Side-chain swaps in a minibinder against a Rothia HipA family toxin

Target, a type II toxin-antitoxin system HipA family toxin from Rothia: MCRSGILIRRFDRYIDEHGIVHRLAAEDACQLSNRYPSDKYLLTAEQCSEALLTQVFSPRIAAPEVFRQFVYAWLTGNGDLHAKNLSIVENRKGQYELSPIYDIPSTAPYGDKSMALLLSGKKDGLSRRRFLTFAHNIGVSSRVAEHVLEEVLTGTEHLAEQAREELPFDSHRMKELLKVLKNRRRSLL

Starting binder, 65 residues: GNLDVIIEGGLQFSMEDYEKLEPLFDKYEKRMDRVNIFEKDGDLIAIFYPYDGSEEKIVTIRVKR

Structure prediction before any mutation:
Amino acid sequence: MCRSGILIRRFDRYIDEHGIVHRLAAEDACQLSNRYPSDKYLLTAEQCSEALLTQVFSPRIAAPEVFRQFVYAWLTGNGDLHAKNLSIVENRKGQYELSPIYDIPSTAPYGDKSMALLLSGKKDGLSRRRFLTFAHNIGVSSRVAEHVLEEVLTGTEHLAEQAREELPFDSHRMKELLKVLKNRRRSLL
Amino acid sequence: GNLDVIIEGGLQFSMEDYEKLEPLFDKYEKRMDRVNIFEKDGDLIAIFYPYDGSEEKIVTIRVKR
Repeated sequence: MCRSGILIRRFDRYIDEHGIVHRLAAEDACQLSNRYPSDKYLLTAEQCSEALLTQVFSPRIAAPEVFRQFVYAWLTGNGDLHAKNLSIVENRKGQYELSPIYDIPSTAPYGDKSMALLLSGKKDGLSRRRFLTFAHNIGVSSRVAEHVLEEVLTGTEHLAEQAREELPFDSHRMKELLKVLKNRRRSLL
Repeated sequence: GNLDVIIEGGLQFSMEDYEKLEPLFDKYEKRMDRVNIFEKDGDLIAIFYPYDGSEEKIVTIRVKR
């Protein structure tokens, strides 16, 4: 079954040993870049990534994950990964970590024709080379980036078939979605 | 450092995990080429590989979660 909804875990709260709920500070890439929410599409993927990665406790762990989210958005046809979707959350010691992406479904295809943000200078027609250039620019080595690409390609291997079987689209909408998914997958092979 | 960090897909880390892993990264970043991290039996396993490919210099650390 292809999910049409969003599964979001609550990452800005914790329950202490006494059952009391505490809130943790969270900052998105717009806030970290001193941008108004209406400017959420004006940053590049690189600028959003830098805004987050300079603030996190472990950029070595966070940078591959940020890269993975952009690869995933491309392969699933998600045209709405922007600066307000990418955030950090404060831990109990006042340090920041990359929060889970909360406005982007992990399995739902969108079929959008372009990315929300420029990535290696483009919003569409992205290639494996452009993703590797993006990875380099945000501090992810080629070895790590290629591992992530393979993981996402494998994890989305059946996405087109699942969408065909599970989404209630008419034949025209389904054909357009499957074309986007196929072309984007081919662009990373 | 130049330590490549390779994480099994879908693995999510708590702050305690970060606090345990970062000192290990700092300890090995000048001696090791990469670290592979995966979950086994509820713990994290971090395998550090040296630059020269030497199998006897591989370091495996179990990190309790």

The site on the target had two parts. One, around F57, S58, R60, I61, K93 and E97, faced mainly the binder's first helix. The other, comprising S141, R143, V144, H147 and E151, faced the binder's first two strands and a loop. All structures and binding outcomes described here came from computational prediction, not from measurement. Each design was made from, and compared with, the best sequence up to that point, called the parent sequence.

Design 1. N36E placed a negative charge on the binder's second strand, where the asparagine had no lasting contact with the target. Predicted binding was unchanged. The glutamate also stayed clear of the target, so its charge probably had no partner to act on.

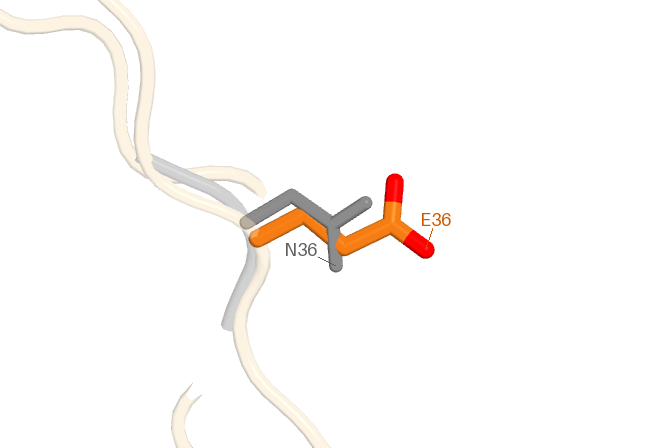
The N36E swap, with the old side chain in gray and the new in orange; target residues, blue in close-ups, are too distant to appear here. The close-ups each come from a single predicted structure, whose polar contacts are dashed; the description keeps to bonds found in a majority of the models.

Design 2. D4E lengthened an acid on the first strand that hydrogen-bonded to target S141, lay against R143 and V144, and formed a salt bridge with R143. The design ranked worse. Its placement on the target was too uncertain for new contacts to be assigned, but the extra methylene may have carried the carboxylate beyond a position that suited both S141 and R143.

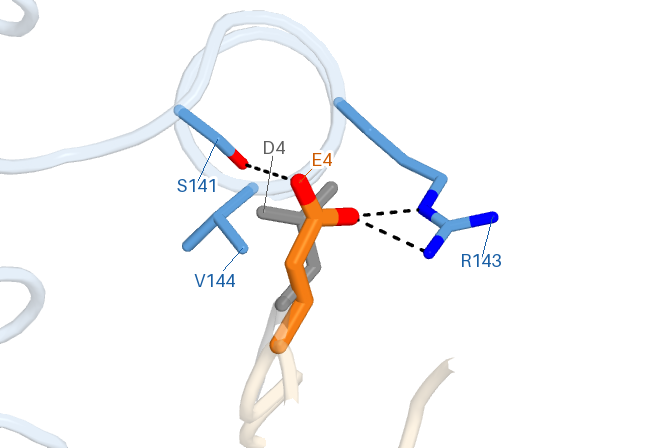
D4E beside target S141, R143 and V144.

Design 3. I6L moved the branch point of a first-strand side chain that rested against target R143 and H147. The ranking held about level. Leucine kept both contacts and added V144, which suggested that this surface accepted either aliphatic shape.

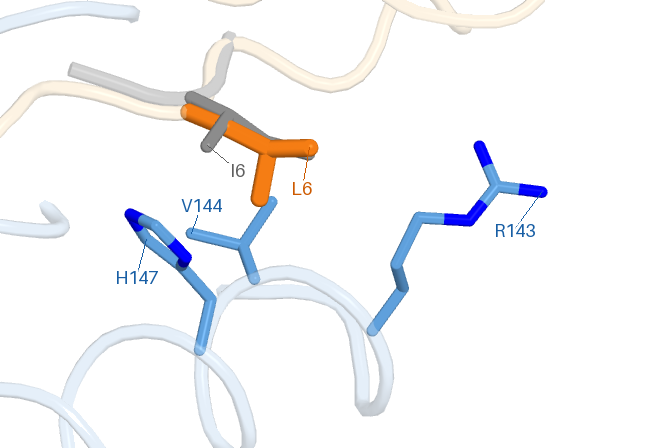
I6L with target R143, V144 and H147.

Design 4. R34K exchanged one base for another on the second strand, where the arginine touched target R143 despite their like charges. Neither gain nor loss was predicted. Lysine made the same contact and presumably met similar repulsion.

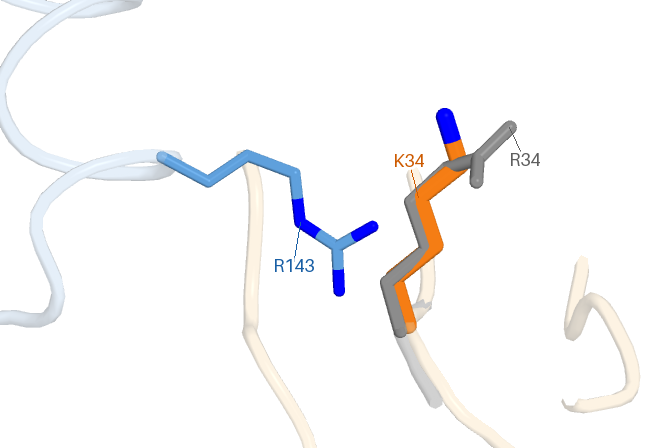
R34K next to target R143.

Design 5. E8Q neutralized a loop glutamate that only grazed target E151. The result was a large predicted gain, and this design became the parent sequence. The glutamine brushed target R68 and E151, the backbone of binder I7 gained a hydrogen bond to R68, and binder M15 shifted from target E97 to K93. Since the new side chain made so little contact, relief of repulsion from E151 was a plausible cause.

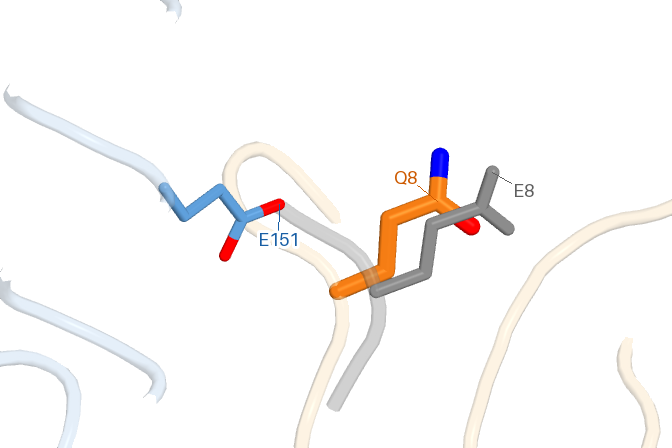
E8Q near target E151.

Design 6. F13L removed an aromatic ring from a binder loop, where it lay against target I61. The swap was predicted to impair binding severely. Leucine still reached I61, while binder M15 lost its contact with target K93. The contacts alone hardly explained so large a loss; the broader ring may have covered I61 better or held the loop in shape.

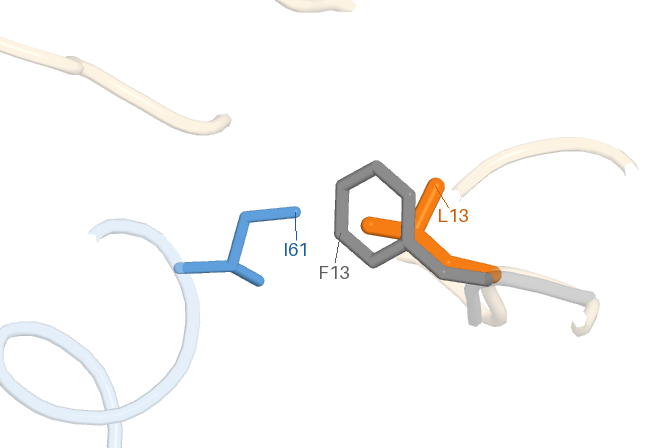
F13L against target I61.

Design 7. Y18A cut back a first-helix tyrosine that touched target F57, S58, I61 and E97. The design ranked about the same as the parent sequence. Alanine kept only F57, while binder E19 gained contact with F57 and binder M15 moved from target K93 to E97. Either these adjustments compensated, or the tyrosine had contributed little despite its broad reach.

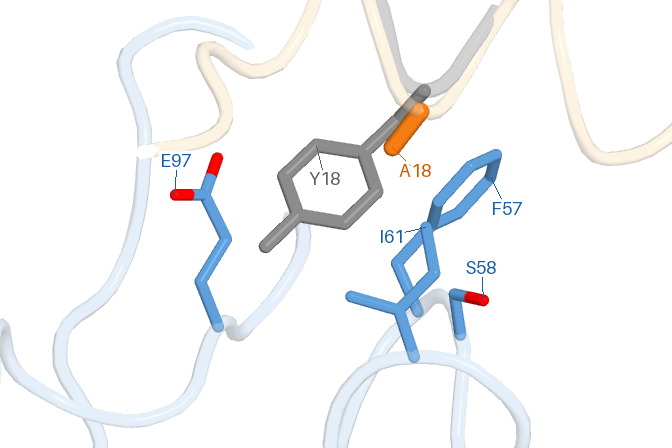
Y18A with target F57, S58, I61 and E97.

Design 8. Y18K replaced the same tyrosine, still lying across target F57, S58, I61 and E97, with a long, basic side chain. It was predicted to bind better and became the parent sequence, now carrying E8Q+Y18K. Lysine retained the first three contacts and formed a salt bridge with E97. Binder M15 and E19 rearranged as they had with alanine, and the hydrogen bond from binder I7 to target R68 disappeared. The charge pair, which neither tyrosine nor alanine could offer, was the likely source of the gain.

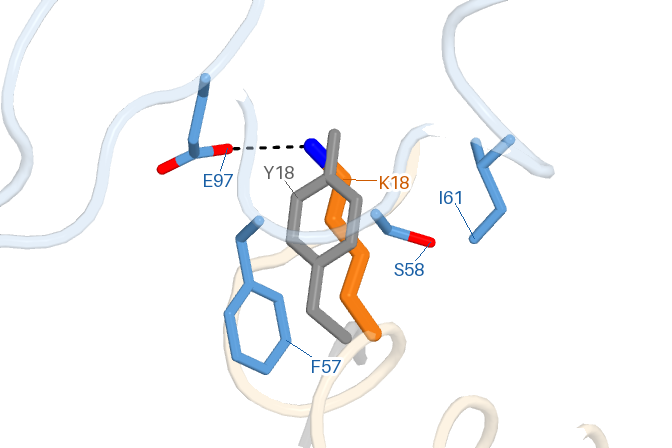
Y18K with target F57, S58, I61 and E97.

Design 9. E29N put a shorter, neutral amide in place of a first-helix glutamate that formed a salt bridge with target R60. A loss was predicted. Asparagine made only glancing contact with R60, apparently lacking the charge, the reach or both.

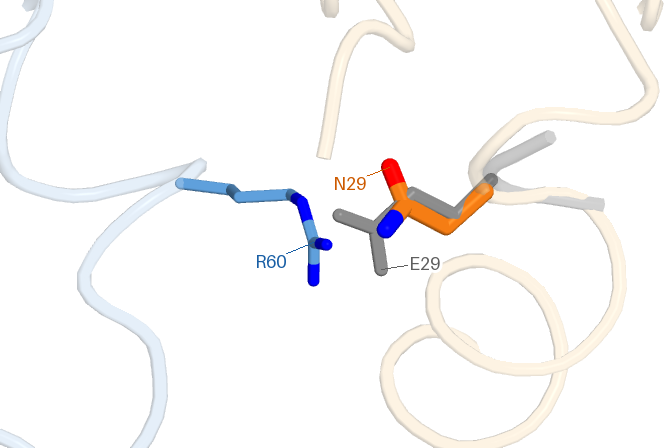
E29N near target R60.

Design 10. Q12N shortened a loop amide that had no persistent target contact. Predicted binding stayed much as it was. Asparagine found no partner either, consistent with a position outside the interface.

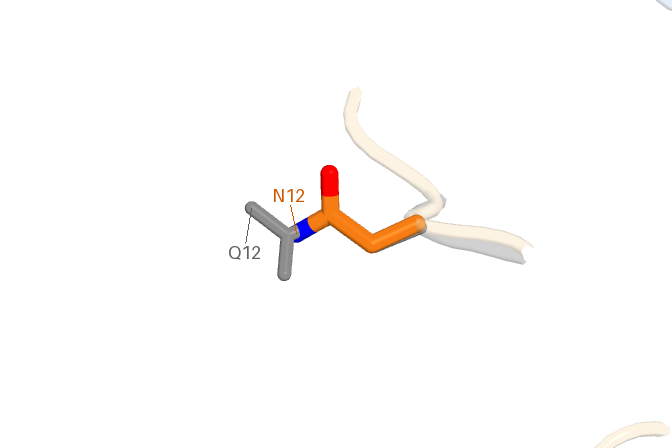
Q12N, with no target residue near enough to be drawn.

Design 11. E22S shrank a first-helix glutamate that lay against target F57 and S58, hydrogen-bonded to S58 and paired with R60. This design ranked far worse. Serine kept just a faint contact with F57, so the loss probably reflected giving up packing, a hydrogen bond and a salt bridge at once.

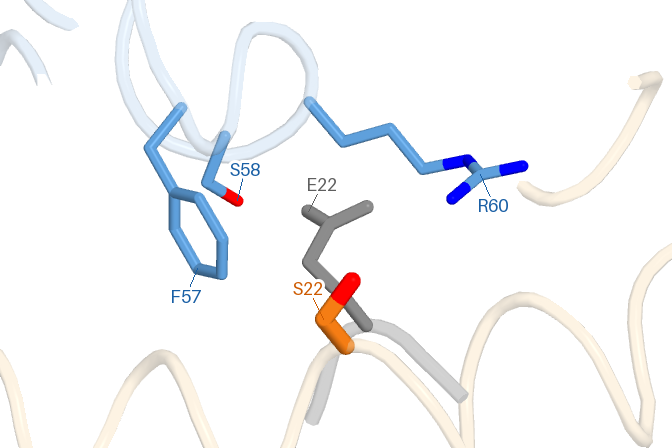
E22S with target F57, S58 and R60.

Design 12. E19Q removed the charge from a first-helix residue that touched target F57 and K93 and formed a salt bridge with the latter. The ranking hardly moved. Glutamine stayed against F57 and hydrogen-bonded to target Q95 instead of engaging K93, an exchange that seemed to be roughly even.

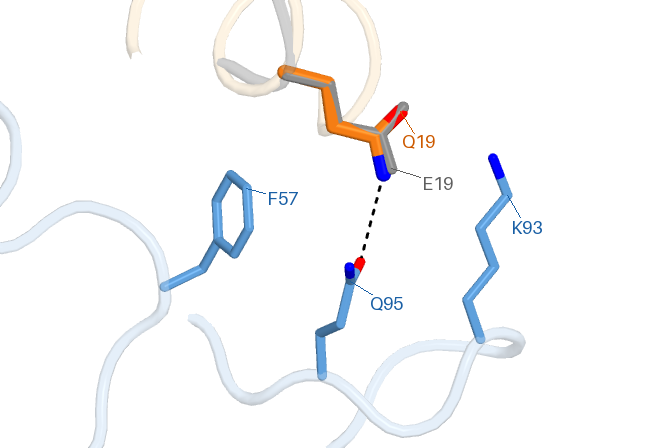
E19Q with target F57, K93 and Q95.

Design 13. R34Y put an uncharged ring in place of the binder arginine that lay against target R143. No real change in binding was predicted. Tyrosine preserved the contact without the like-charge pairing. As arginine, lysine and tyrosine all ranked alike, repulsion here probably cost little.

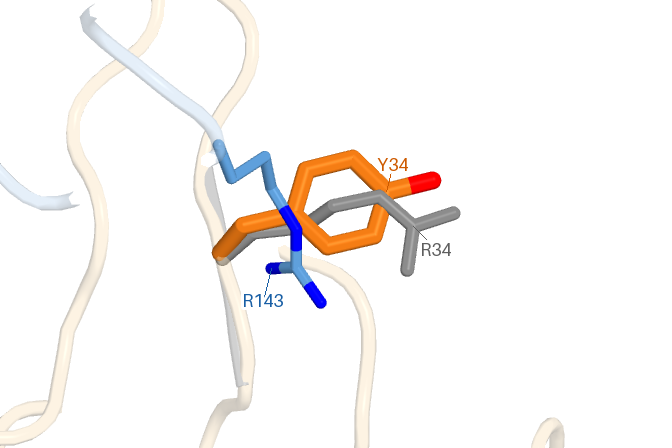
R34Y next to target R143.

Design 14. D26N converted a first-helix aspartate, salt-bridged to target R60, into its amide. It ranked level with the parent sequence. Asparagine held R60 through a hydrogen bond, which appeared sufficient while binder E22 and E29 still supplied negative charge.

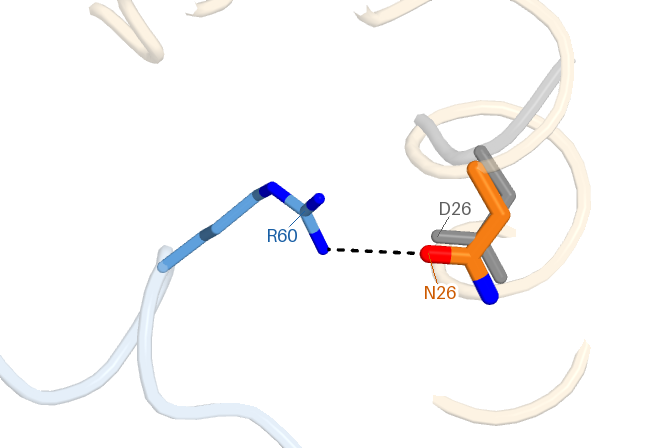
D26N beside target R60.

Design 15. E22Q kept the length but removed the charge of the glutamate that engaged target F57, S58 and R60. The prediction was a large loss. Glutamine preserved the hydrogen bond to S58 but neither the packing nor the salt bridge with R60. Taken with the serine result, this pointed to a need for the carboxylate itself, which may also have held the side chain against the surface.

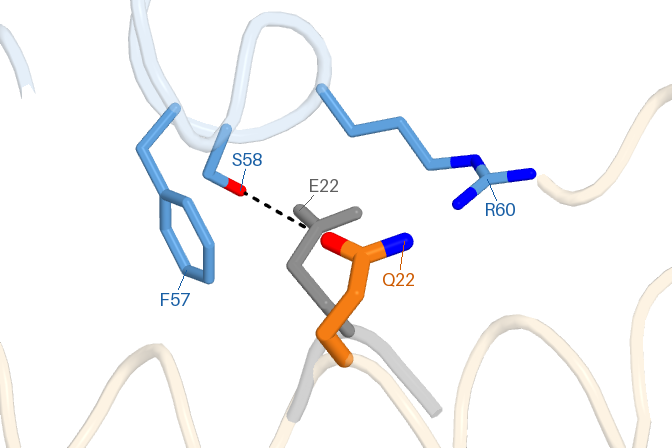
E22Q with target F57, S58 and R60.

Design 16. D33K reversed the charge of a second-strand aspartate that formed a salt bridge with target R143. The design was predicted to bind worse. Lysine made no lasting target contact and binder R34 lost touch with R143, although binder I6 gained V144. Trading an attractive charge for a repulsive one probably loosened this edge of the interface.

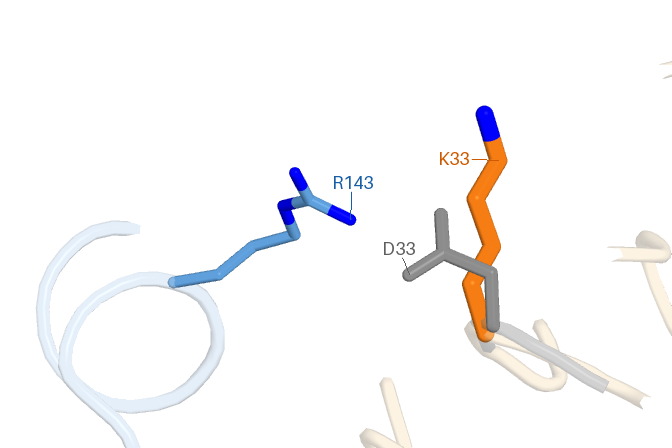
D33K near target R143.

The best sequence overall was design 8, which carried E8Q+Y18K and ranked far better than the starting binder, with a confidently predicted interface.

Final binder: GNLDVIIQGGLQFSMEDKEKLEPLFDKYEKRMDRVNIFEKDGDLIAIFYPYDGSEEKIVTIRVKR

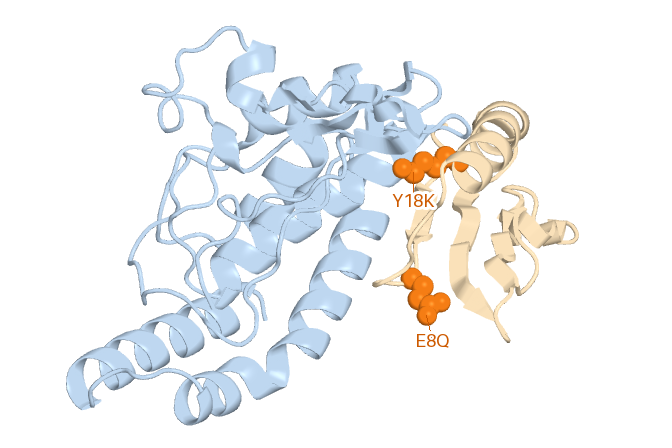
The whole final complex, with the target in pale blue, the binder in pale orange and the side chains that differ from the start as orange spheres.

For this target, the predictions favored a binder that met two arginines with well-placed acids. Target R60 called for glutamate at binder position 22 above all, and also at 29, whereas a neutral amide sufficed at 26. Target R143 was better served by aspartate than by glutamate at 4 or lysine at 33. Near the target's own acids the preference turned, to neutral glutamine at binder position 8, close to E151, and lysine at 18, paired with E97. Phenylalanine at 13, against target I61, was strongly preferred to leucine. Binder I7 and F25 also covered I61, and the backbone of binder G9 hydrogen-bonded to target E151, but these positions were not varied.

Binder positions 6, 12, 19, 34 and 36 tolerated the swaps tried, with no predicted benefit. The choices to avoid, by these predictions, were an acid at 8, a smaller aliphatic side chain at 13, a longer acid at 4, a neutral residue at 22 or 29, and a positive charge at 33.